Student: The target is the toxin-antitoxin biofilm protein TabA from Lentisphaerota: MILDSLKNWRLYAEAHPLFQPAFDFLLTQPLATLELGRIDLRGDDLYALVQEPVGRPPASAKLEVHRRYIDLQMVVSGDEQMGWSPLSGLGHDLGFDEAKDCGFYSDAPLAWFPVRPGCFAIFYPEDAHAPCCGQGVCRKIVLKIKA

The starting binder is an antibody Fv: VH: EVQLVESGGGLVQPGGSLRLSCAASGFDFRHSLMNWVRQAPGKGLEWVGEINLVNGEITTHYAESVKGRFTISRDDSKNSLYLQMNSLKTEDTAVYYCARQPFYSFTPSGFTLQENPWGQGTTVTVSS VL: DIVMTQTPLSLSVTPGQPASISCKSSQSFSERFPKTLPNWVLQKPGQSPQRLIYEVSKRDSGVPDRFSGSGSGTDFTLKISRVEAEDVGVYYCMQYKGLPTFGQGTKLEIK

The two are predicted to dock like this:
């Protein structure tokens, strides 16, 4: 997994062929005022989800995994805490939904970290993550990048 | 149509200061990565620095040859880019260009790499 | 910083003859990352720079077919199959993989 400020985007731009268009979206779009919902950047290969979730308690959040997509999650405003564990260490599988490309584990996250406005986390299929924790509304962009 | 117009060049003595301006039109200036590039007489192109707006926060980078002496700023309400040049040296004599950094543009059908034309330049001469 | 090294630094060409300009980089470029791939820029006498070639080999709008770009890894080439009088100027290779840098330039003149 990666956690950094968007200012350092160049360090990661060559980690995947679609990271440059993903970062250019974040760098050139009016993120604070984009309409909520899905924006296609290259069909199902690359799309953005503009979201404003209400923060949840860490205890209510389950680790989630994706098999077909890398998540680049960027916080625009508000504060978000995210949990993380490597997938290989998890033992309490709650099942995987192929249609949604999403599965859950009830294991406790190995680590928790804040993701502040202007920062992002990248979660690969091997990265289980518990997003959207905290208080109040957080505006965020989730880029789904085909693995 | 994208247009970039540089101004504010002139003659200045070593150790002096000068402020260059770049007026932008025909694109979303607020959400663009902007550069200054210079060309000394009879020499090649040299990148001077960049400025962008990263989630509402200004971020700048500079070439080592100008770091600490030059400051890039912007006024989004005027669609204007600035280069404040302090402690000028004779080797800073050049034509100064502003330019937009290339980026992917997004449409419902996908994304394409945008063309980024240059301004006409403004001449700075640092001489005794 | 990524260093871009051009050869030759000067060319004198009879009209109708071919020209070739080499650019070598201090770091490798991959076709998997098209935005990072080197560009070629032309500055005609008394004019601002203008992009000719992007992504190694793609011609910009209005650029004649006699211009072609090629290369991979650290070695890139701009070719002009038949030089014309309007082709005079200085040709630069450049990159946006890191902080932007330019080659030294190759001055093209007509004999």
């Amino acid at each position: 997994m990666i956690l950094d400020s968007l200012k350092n985007w160049r360090l990661y731009a060559e980690a995947h062929p679609l990271f440059q268009p993903a970062f250019d979206f974040l760098l050139t779009q009016p993120l604070a005022t984009l309409e909520l919902g899905r924006i296609d950047l290259r069909g199902d290969d690359l799309y953005a989800l503009v979201q404003e979730p209400v923060g949840r308690p860490p205890a209510s959040a389950k680790l989630e995994v994706h098999r077909r997509y890398i998540d680049l999650q960027m916080v625009v405003s508000g504060d978000e805490q995210m949990g993380w564990s490597p997938l290989s260490g998890l033992g309490h599988d709650l099942g995987f939904d192929e249609a949604k490309d999403c599965g859950f584990y009830s294991d406790a996250p190995l680590a928790w970290f804040p993701v502040r406005p202007g920062c992002f986390a990248i979660f690969y299929p091997e990265d289980a993550h518990a997003p959207c924790c905290g208080q109040g509304v957080c505006r965020k962009i989730v880029l789904k990048i085909k693995a | 149509e994208v247009q970039l117009v540089e101004s504010g060049g002139g003659l200045v003595q070593p150790g002096g200061s000068l402020r260059l301006s770049c007026a932008a039109s025909g694109f979303d200036f607020r959400h663009s990565l902007m550069n200054w590039v210079r060309q000394a007489p009879g020499k090649g192109l040299e990148w001077v620095g960049e400025i962008n707006l990263v989630n509402g926060e200004i971020t700048t980078h500079y070439a080592e040859s100008v770091k600490g002496r030059f400051t890039i700023s912007r006024d989004d309400s005027k669609n204007s880019l600035y280069l404040q040049m302090n402690s000028l040296k004779t080797e800073d004599t050049a034509v100064y260009y502003c330019a937009r950094q290339p980026f992917y543009s997004f449409t419902p059908s996908g994304f394409t790499l945008q063309e980024n034309p240059w301004g006409q330049g403004t001449t700075v001469t640092v001489s005794s | 910083d990524i260093v871009m090294t051009q050869t030759p630094l000067s060319l004198s060409v009879t009209p109708g003859q071919p020209a070739s300009i080499s650019c070598k980089s201090s770091q490798s470029f991959s076709e998997r990352f098209p935005k990072t791939l080197p560009n070629w820029v032309l500055q005609k006498p008394g004019q601002s720079p203008q992009r000719l070639i992007y992504e190694v080999s793609k011609r910009d709008s209005g650029v004649p077919d006699r211009f072609s770009g090629s290369g991979s890894g650290t070695d890139f080439t701009l070719k002009i199959s038949r030089v014309e009088a309007e082709d005079v100027g200085v040709y630069y290779c450049m990159q946006y993989k890191g902080l932007p840098t330019f080659g030294q330039g190759t001055k093209l003149e007509i004999k």

How does it sit on TabA?

Tutor: The structures here are computed, so every effect on binding is a prediction rather than a measurement. H: and L: mark the heavy and light chains, each numbered sequentially; residues without a prefix belong to the target.

CDR-H3 lays H:Phe103, H:Tyr104, H:Phe106 and H:Phe111 across the helical surface from Gln20 to Thr28 and the neighboring Leu41 and Arg42. CDR-H2 covers Leu6, Lys7 and Met74, while L:Phe33 rests against Glu14, His16 and Pro17. Salt bridges join H:Glu50 to Arg10, H:Glu57 to Lys7, L:Lys35 to Asp24 and L:Lys97 to Glu14.

Student: What does the first step, L:F33K, do?

Tutor: By the model, it makes binding much less likely. The CDR-L1 phenylalanine covers the Glu14 to Pro17 patch, and with lysine no reliable pose emerges. A flexible, charged chain probably cannot replace that flat ring, even with a glutamate nearby.

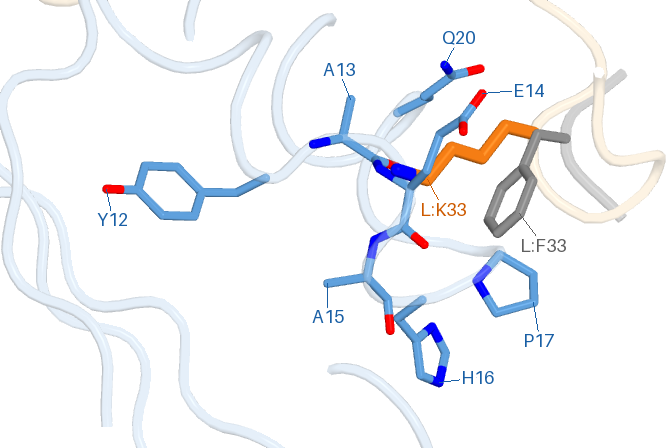
L:F33K overlaid on the earlier pose, with the old side chain gray, the new one orange and target residues, including Glu14, His16 and Pro17, blue. The close-ups each come from a single predicted structure, whose polar contacts are dashed; the description keeps to bonds found in a majority of the models.

Student: And H:Y104K, in CDR-H3?

Tutor: That variant is far less likely to bind, by the model. Tyrosine lies against Gln20, Pro21 and Asp24, and its backbone hydrogen-bonds to Asp24. The lysine variant cannot be placed with confidence, suggesting that this helix needs a broad side chain more than a positive charge.

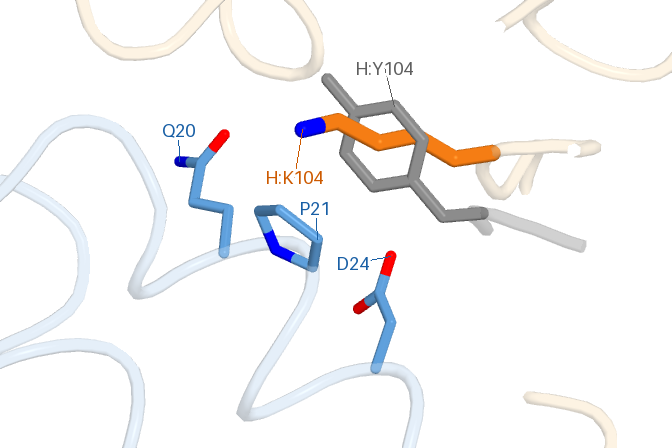
H:Y104K overlaid on the earlier pose, beside Gln20, Pro21 and Asp24.

Student: What about H:Y104F?

Tutor: Binding is again predicted to be much less likely, with no dependable pose. Only the hydroxyl is removed, so it seems to matter. The contacts do not show why, since the hydrogen bond to Asp24 comes from the backbone.

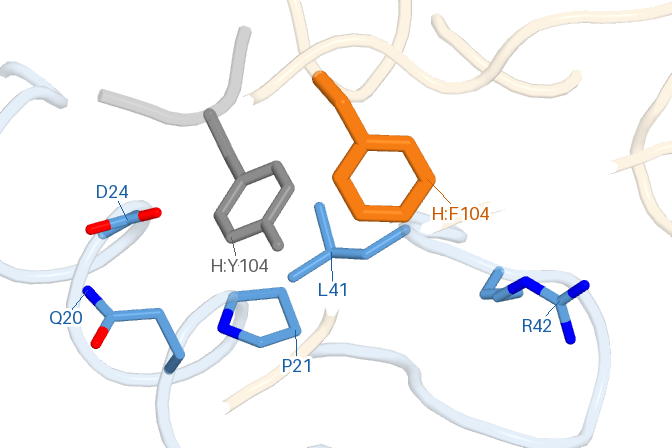
H:Y104F with Gln20, Pro21, Asp24, Leu41 and Arg42.

Student: How does H:T59Y fare?

Tutor: The model finds it about as likely to bind, so the start remains the incumbent. This CDR-H2 threonine touches Lys7, and tyrosine reaches Leu6 too. However, H:Glu57 loses its packing and salt bridge with Lys7, and H:Asn55 leaves Gly118, perhaps cancelling the gain.

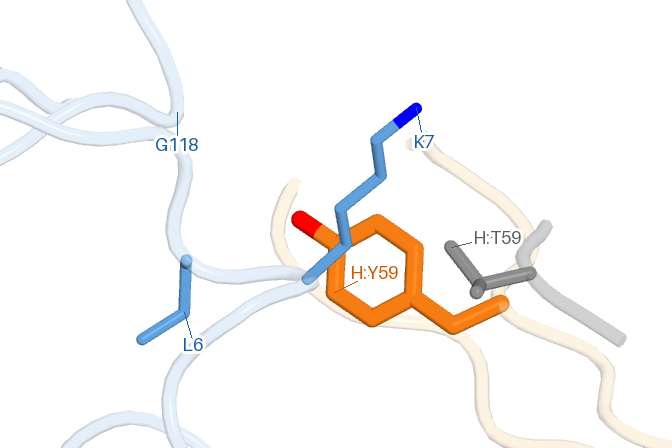
H:T59Y near Leu6, Lys7 and Gly118.

Student: What happens with L:F33S?

Tutor: Modelled binding becomes far less likely, and the pose is uncertain. Serine is probably too small and polar to cover Glu14, His16 and Pro17. As with lysine, the missing ring looks like the cause.

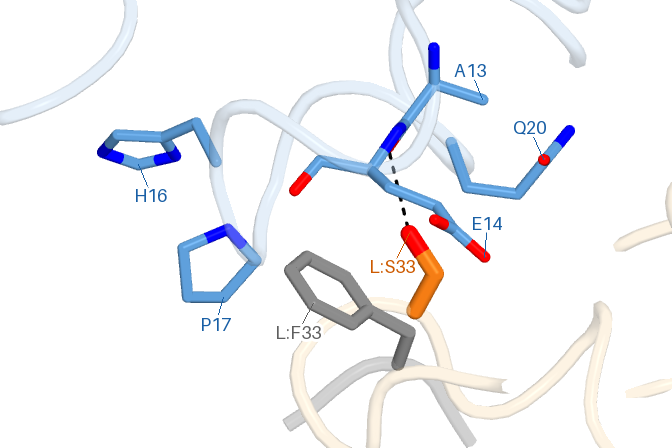
L:F33S beside Glu14, His16 and Pro17.

Student: And L:K97R, in CDR-L3?

Tutor: It is more likely to bind, by the model, and becomes the incumbent. Arginine keeps lysine's packing and salt bridge with Glu14, although H:Gln101 loses a hydrogen bond to Arg10. The flat guanidinium group may pair better with the Glu14 carboxylate.

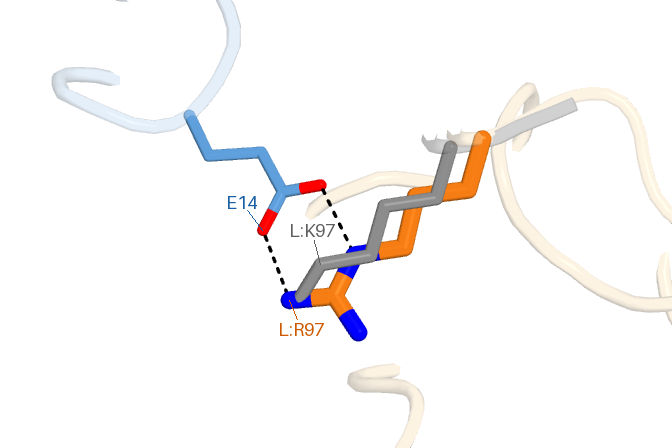
L:K97R with the target's Glu14.

Student: What does H:L33Y do on that background?

Tutor: It leaves the design much less likely to bind in the prediction. The CDR-H1 leucine only grazes Arg10, whereas tyrosine hydrogen-bonds to Trp9 and meets Leu27. But H:His31 loses Pro30 and H:Thr59 loses Lys7, so the larger ring may unsettle its neighbors.

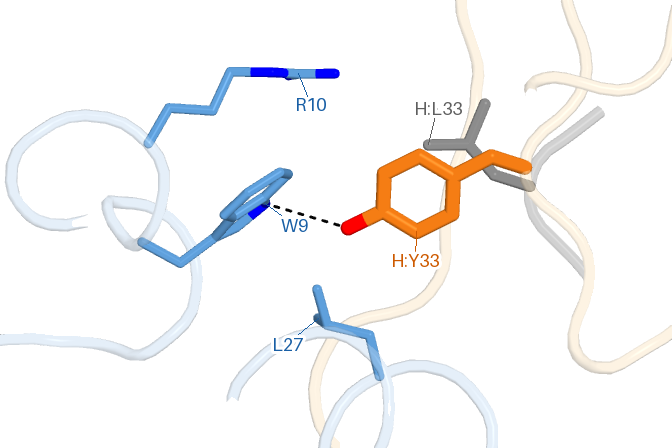
H:L33Y among Trp9, Arg10 and Leu27.

Student: How about H:T59W?

Tutor: Predicted binding is about as likely as before, and threonine stays. Tryptophan touches Lys7 just as threonine does, while H:Asn55 gains contact with Val76 and H:Val54 loses Lys7. Extra bulk here seems to rearrange contacts without a net benefit.

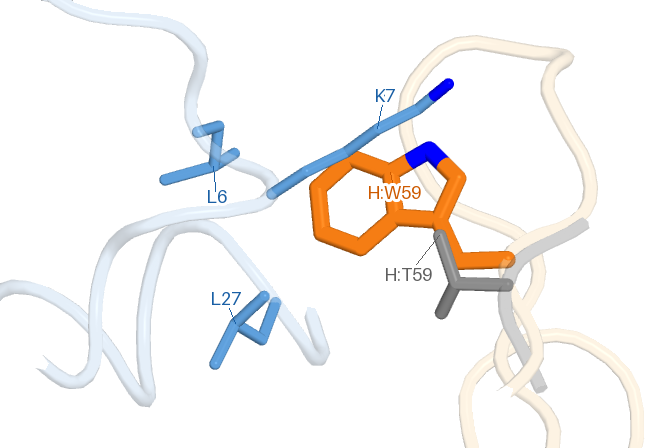
H:T59W near Leu6, Lys7 and Leu27.

Student: And the nearby mutation H:V54W?

Tutor: The model makes this variant far less likely to bind. In the incumbent, valine nestles against Leu6, Lys7 and Leu27. Tryptophan keeps Leu6 and reaches Leu31, Met74, Val76 and Gly118, but the pose shifts. H:Asn55 loses Met74 and Gly118, and H:Glu57 no longer packs against Lys7. The indole apparently takes space that the rest of the loop uses.

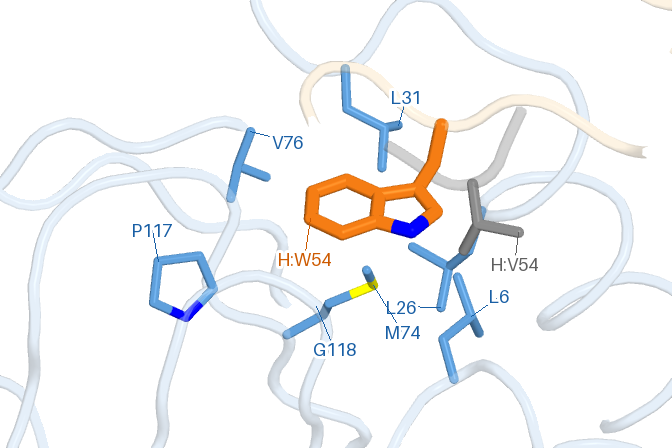
H:V54W with the old binder overlaid on the new pose, near Leu6, Leu31, Met74, Val76 and Gly118.

Student: What does L:F33K do with L:Arg97 present?

Tutor: It is still much less likely to bind, by the model. The incumbent's ring rests on Glu14 and Pro17, and the lysine variant has no trustworthy pose. The arginine evidently cannot compensate.

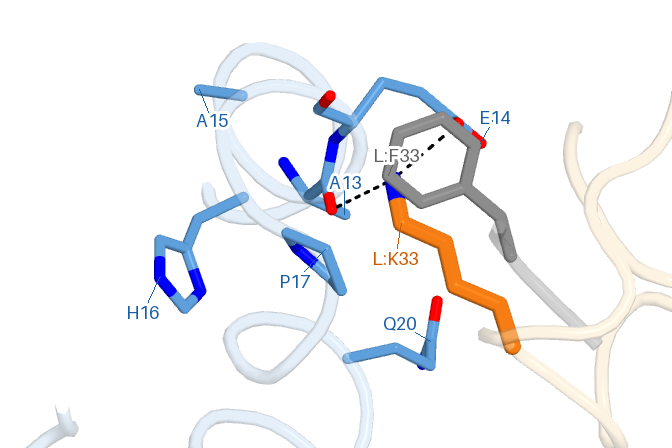
L:F33K with Glu14, His16, Pro17 and Gln20.

Student: What about H:E50D?

Tutor: Binding becomes far less likely in the model. Glutamate forms a salt bridge with Arg10, while aspartate yields no convincing pose. The charge is unchanged, so a side chain one carbon shorter probably lacks the reach.

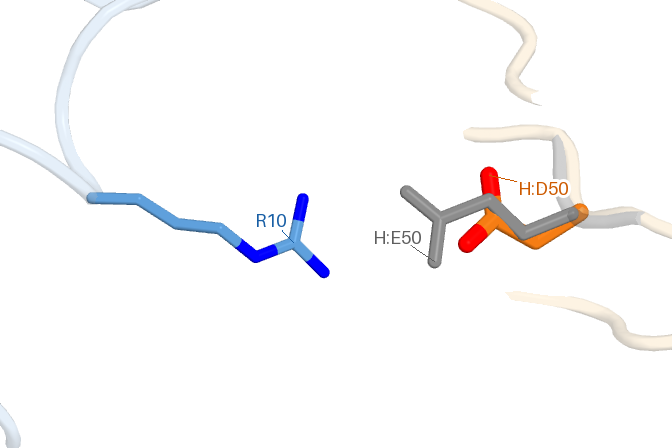
H:E50D overlaid on the earlier pose, beside Arg10.

Student: How does H:L53N compare?

Tutor: The model rates it more likely to bind, and it joins L:K97R in the incumbent. Leucine just brushes Leu27, and asparagine makes no lasting target contact. H:Gln101 regains its hydrogen bond to Arg10, while H:Asn55 loses its bond to the Val76 backbone and L:Lys35 its packing against Asp24. A polar residue may suit this CDR-H2 position, but the contacts do not clearly explain the gain.

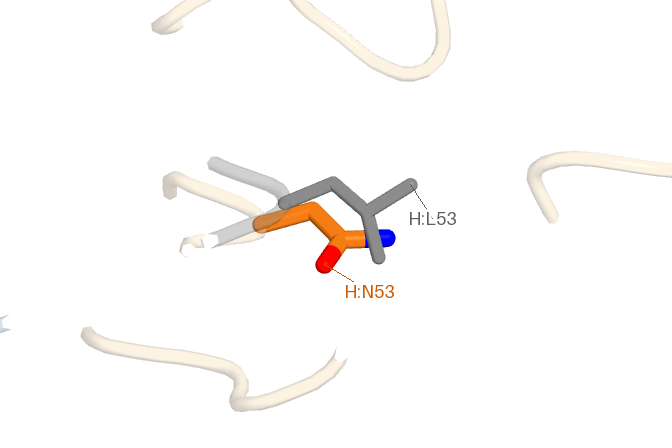
H:L53N, with no target residue close enough to draw.

Student: What comes of the paired mutations H:F103L/L:G98Q?

Tutor: Together they make binding more likely, by the model, and both carry forward. H:Phe103 touches only Thr28, whereas leucine meets Asp24, Leu27 and Thr28, perhaps fitting the helix more snugly. Neither L:Gly98 nor its glutamine replacement holds a target contact. H:Glu57 loses its packing against Lys7, and H:Gln101 its bond to Arg10. Neither mutation appears alone, so the credit cannot be divided.

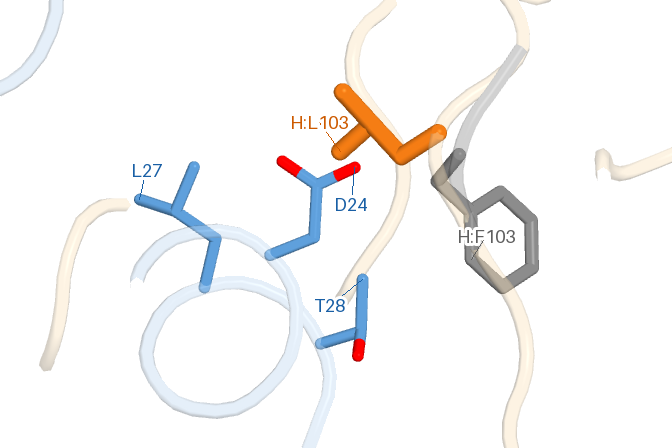
H:F103L beside Asp24, Leu27 and Thr28.

Student: And H:F111I?

Tutor: The modelled likelihood of binding is essentially unchanged, so phenylalanine stays. Isoleucine keeps Leu41 and Arg42 but gives up Pro21. Hydrophobic contact with that strand may be enough here.

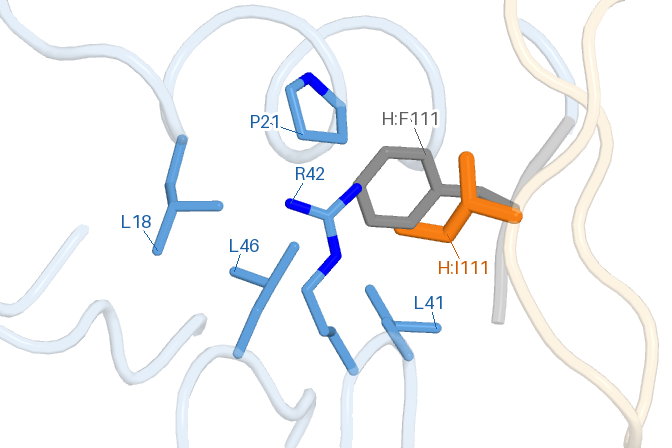
H:F111I near Pro21, Leu41 and Arg42.

Student: What does L:V56A do?

Tutor: It is about as likely to bind as the incumbent, by the model, and is not kept. Neither side chain at this CDR-L2 position consistently reaches the target, which fits a neutral result.

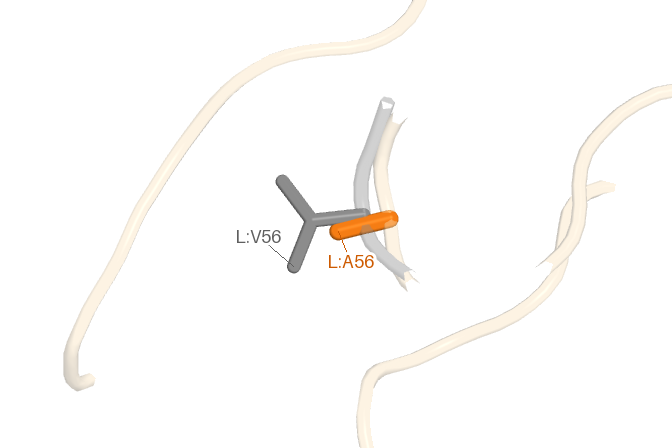
L:V56A, with no target residue in drawing range.

Student: How about H:G110A?

Tutor: Predicted binding is much less likely. Glycine and alanine both merely skim Leu41, but H:Phe106 loses Pro21, even as H:Asn55 gains Gly118 and L:Phe33 gains His16. Glycine may allow a CDR-H3 shape that an added methyl disturbs.

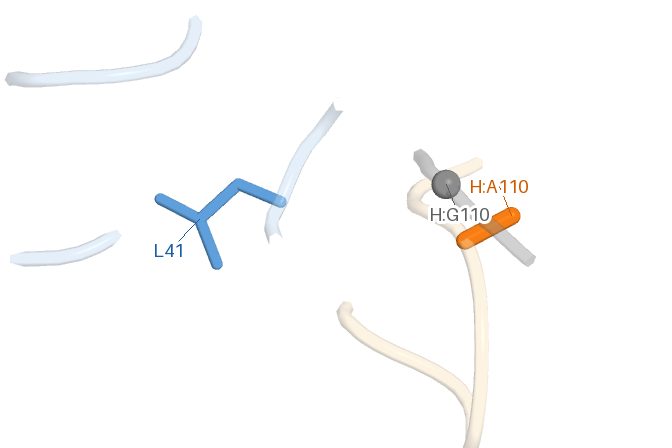
H:G110A beside Leu41.

Student: Which design is best overall?

Tutor: The one carrying H:L53N/H:F103L/L:K97R/L:G98Q. By the model, it has a confident interface and is far more likely to bind than the start: VH: EVQLVESGGGLVQPGGSLRLSCAASGFDFRHSLMNWVRQAPGKGLEWVGEINNVNGEITTHYAESVKGRFTISRDDSKNSLYLQMNSLKTEDTAVYYCARQPLYSFTPSGFTLQENPWGQGTTVTVSS VL: DIVMTQTPLSLSVTPGQPASISCKSSQSFSERFPKTLPNWVLQKPGQSPQRLIYEVSKRDSGVPDRFSGSGSGTDFTLKISRVEAEDVGVYYCMQYRQLPTFGQGTKLEIK

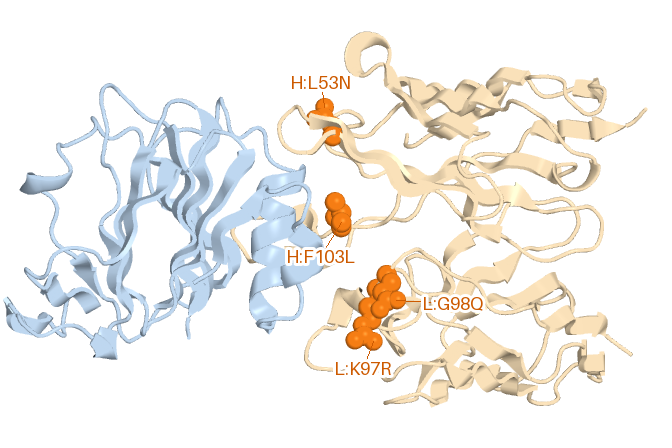
The whole final complex, with TabA pale blue, the binder pale orange and side chains that differ from the start as orange spheres.

Student: So what does this target want from a binder?

Tutor: The predictions favor hydrophobic cover along the Gln20 to Thr28 surface, with tyrosine specifically at H:104, alongside H:Phe106 and H:Leu103, the latter supported only together with L:Gln98. They favor the ring of L:Phe33 over Glu14 and Pro17, and accept phenylalanine or isoleucine at H:111 against Leu41 and Arg42.

Around that packing, they favor long charged partners: glutamate at H:50 for Arg10 and arginine at L:97 for Glu14, with H:Glu57 and L:Lys35 still bridging to Lys7 and Asp24. Asparagine is preferred to leucine at H:53, while larger rings at H:59 add nothing clear.

They argue against replacing H:Tyr104 or L:Phe33, shortening H:Glu50, putting bulky aromatics at H:33 or H:54, or adding even a methyl at H:Gly110.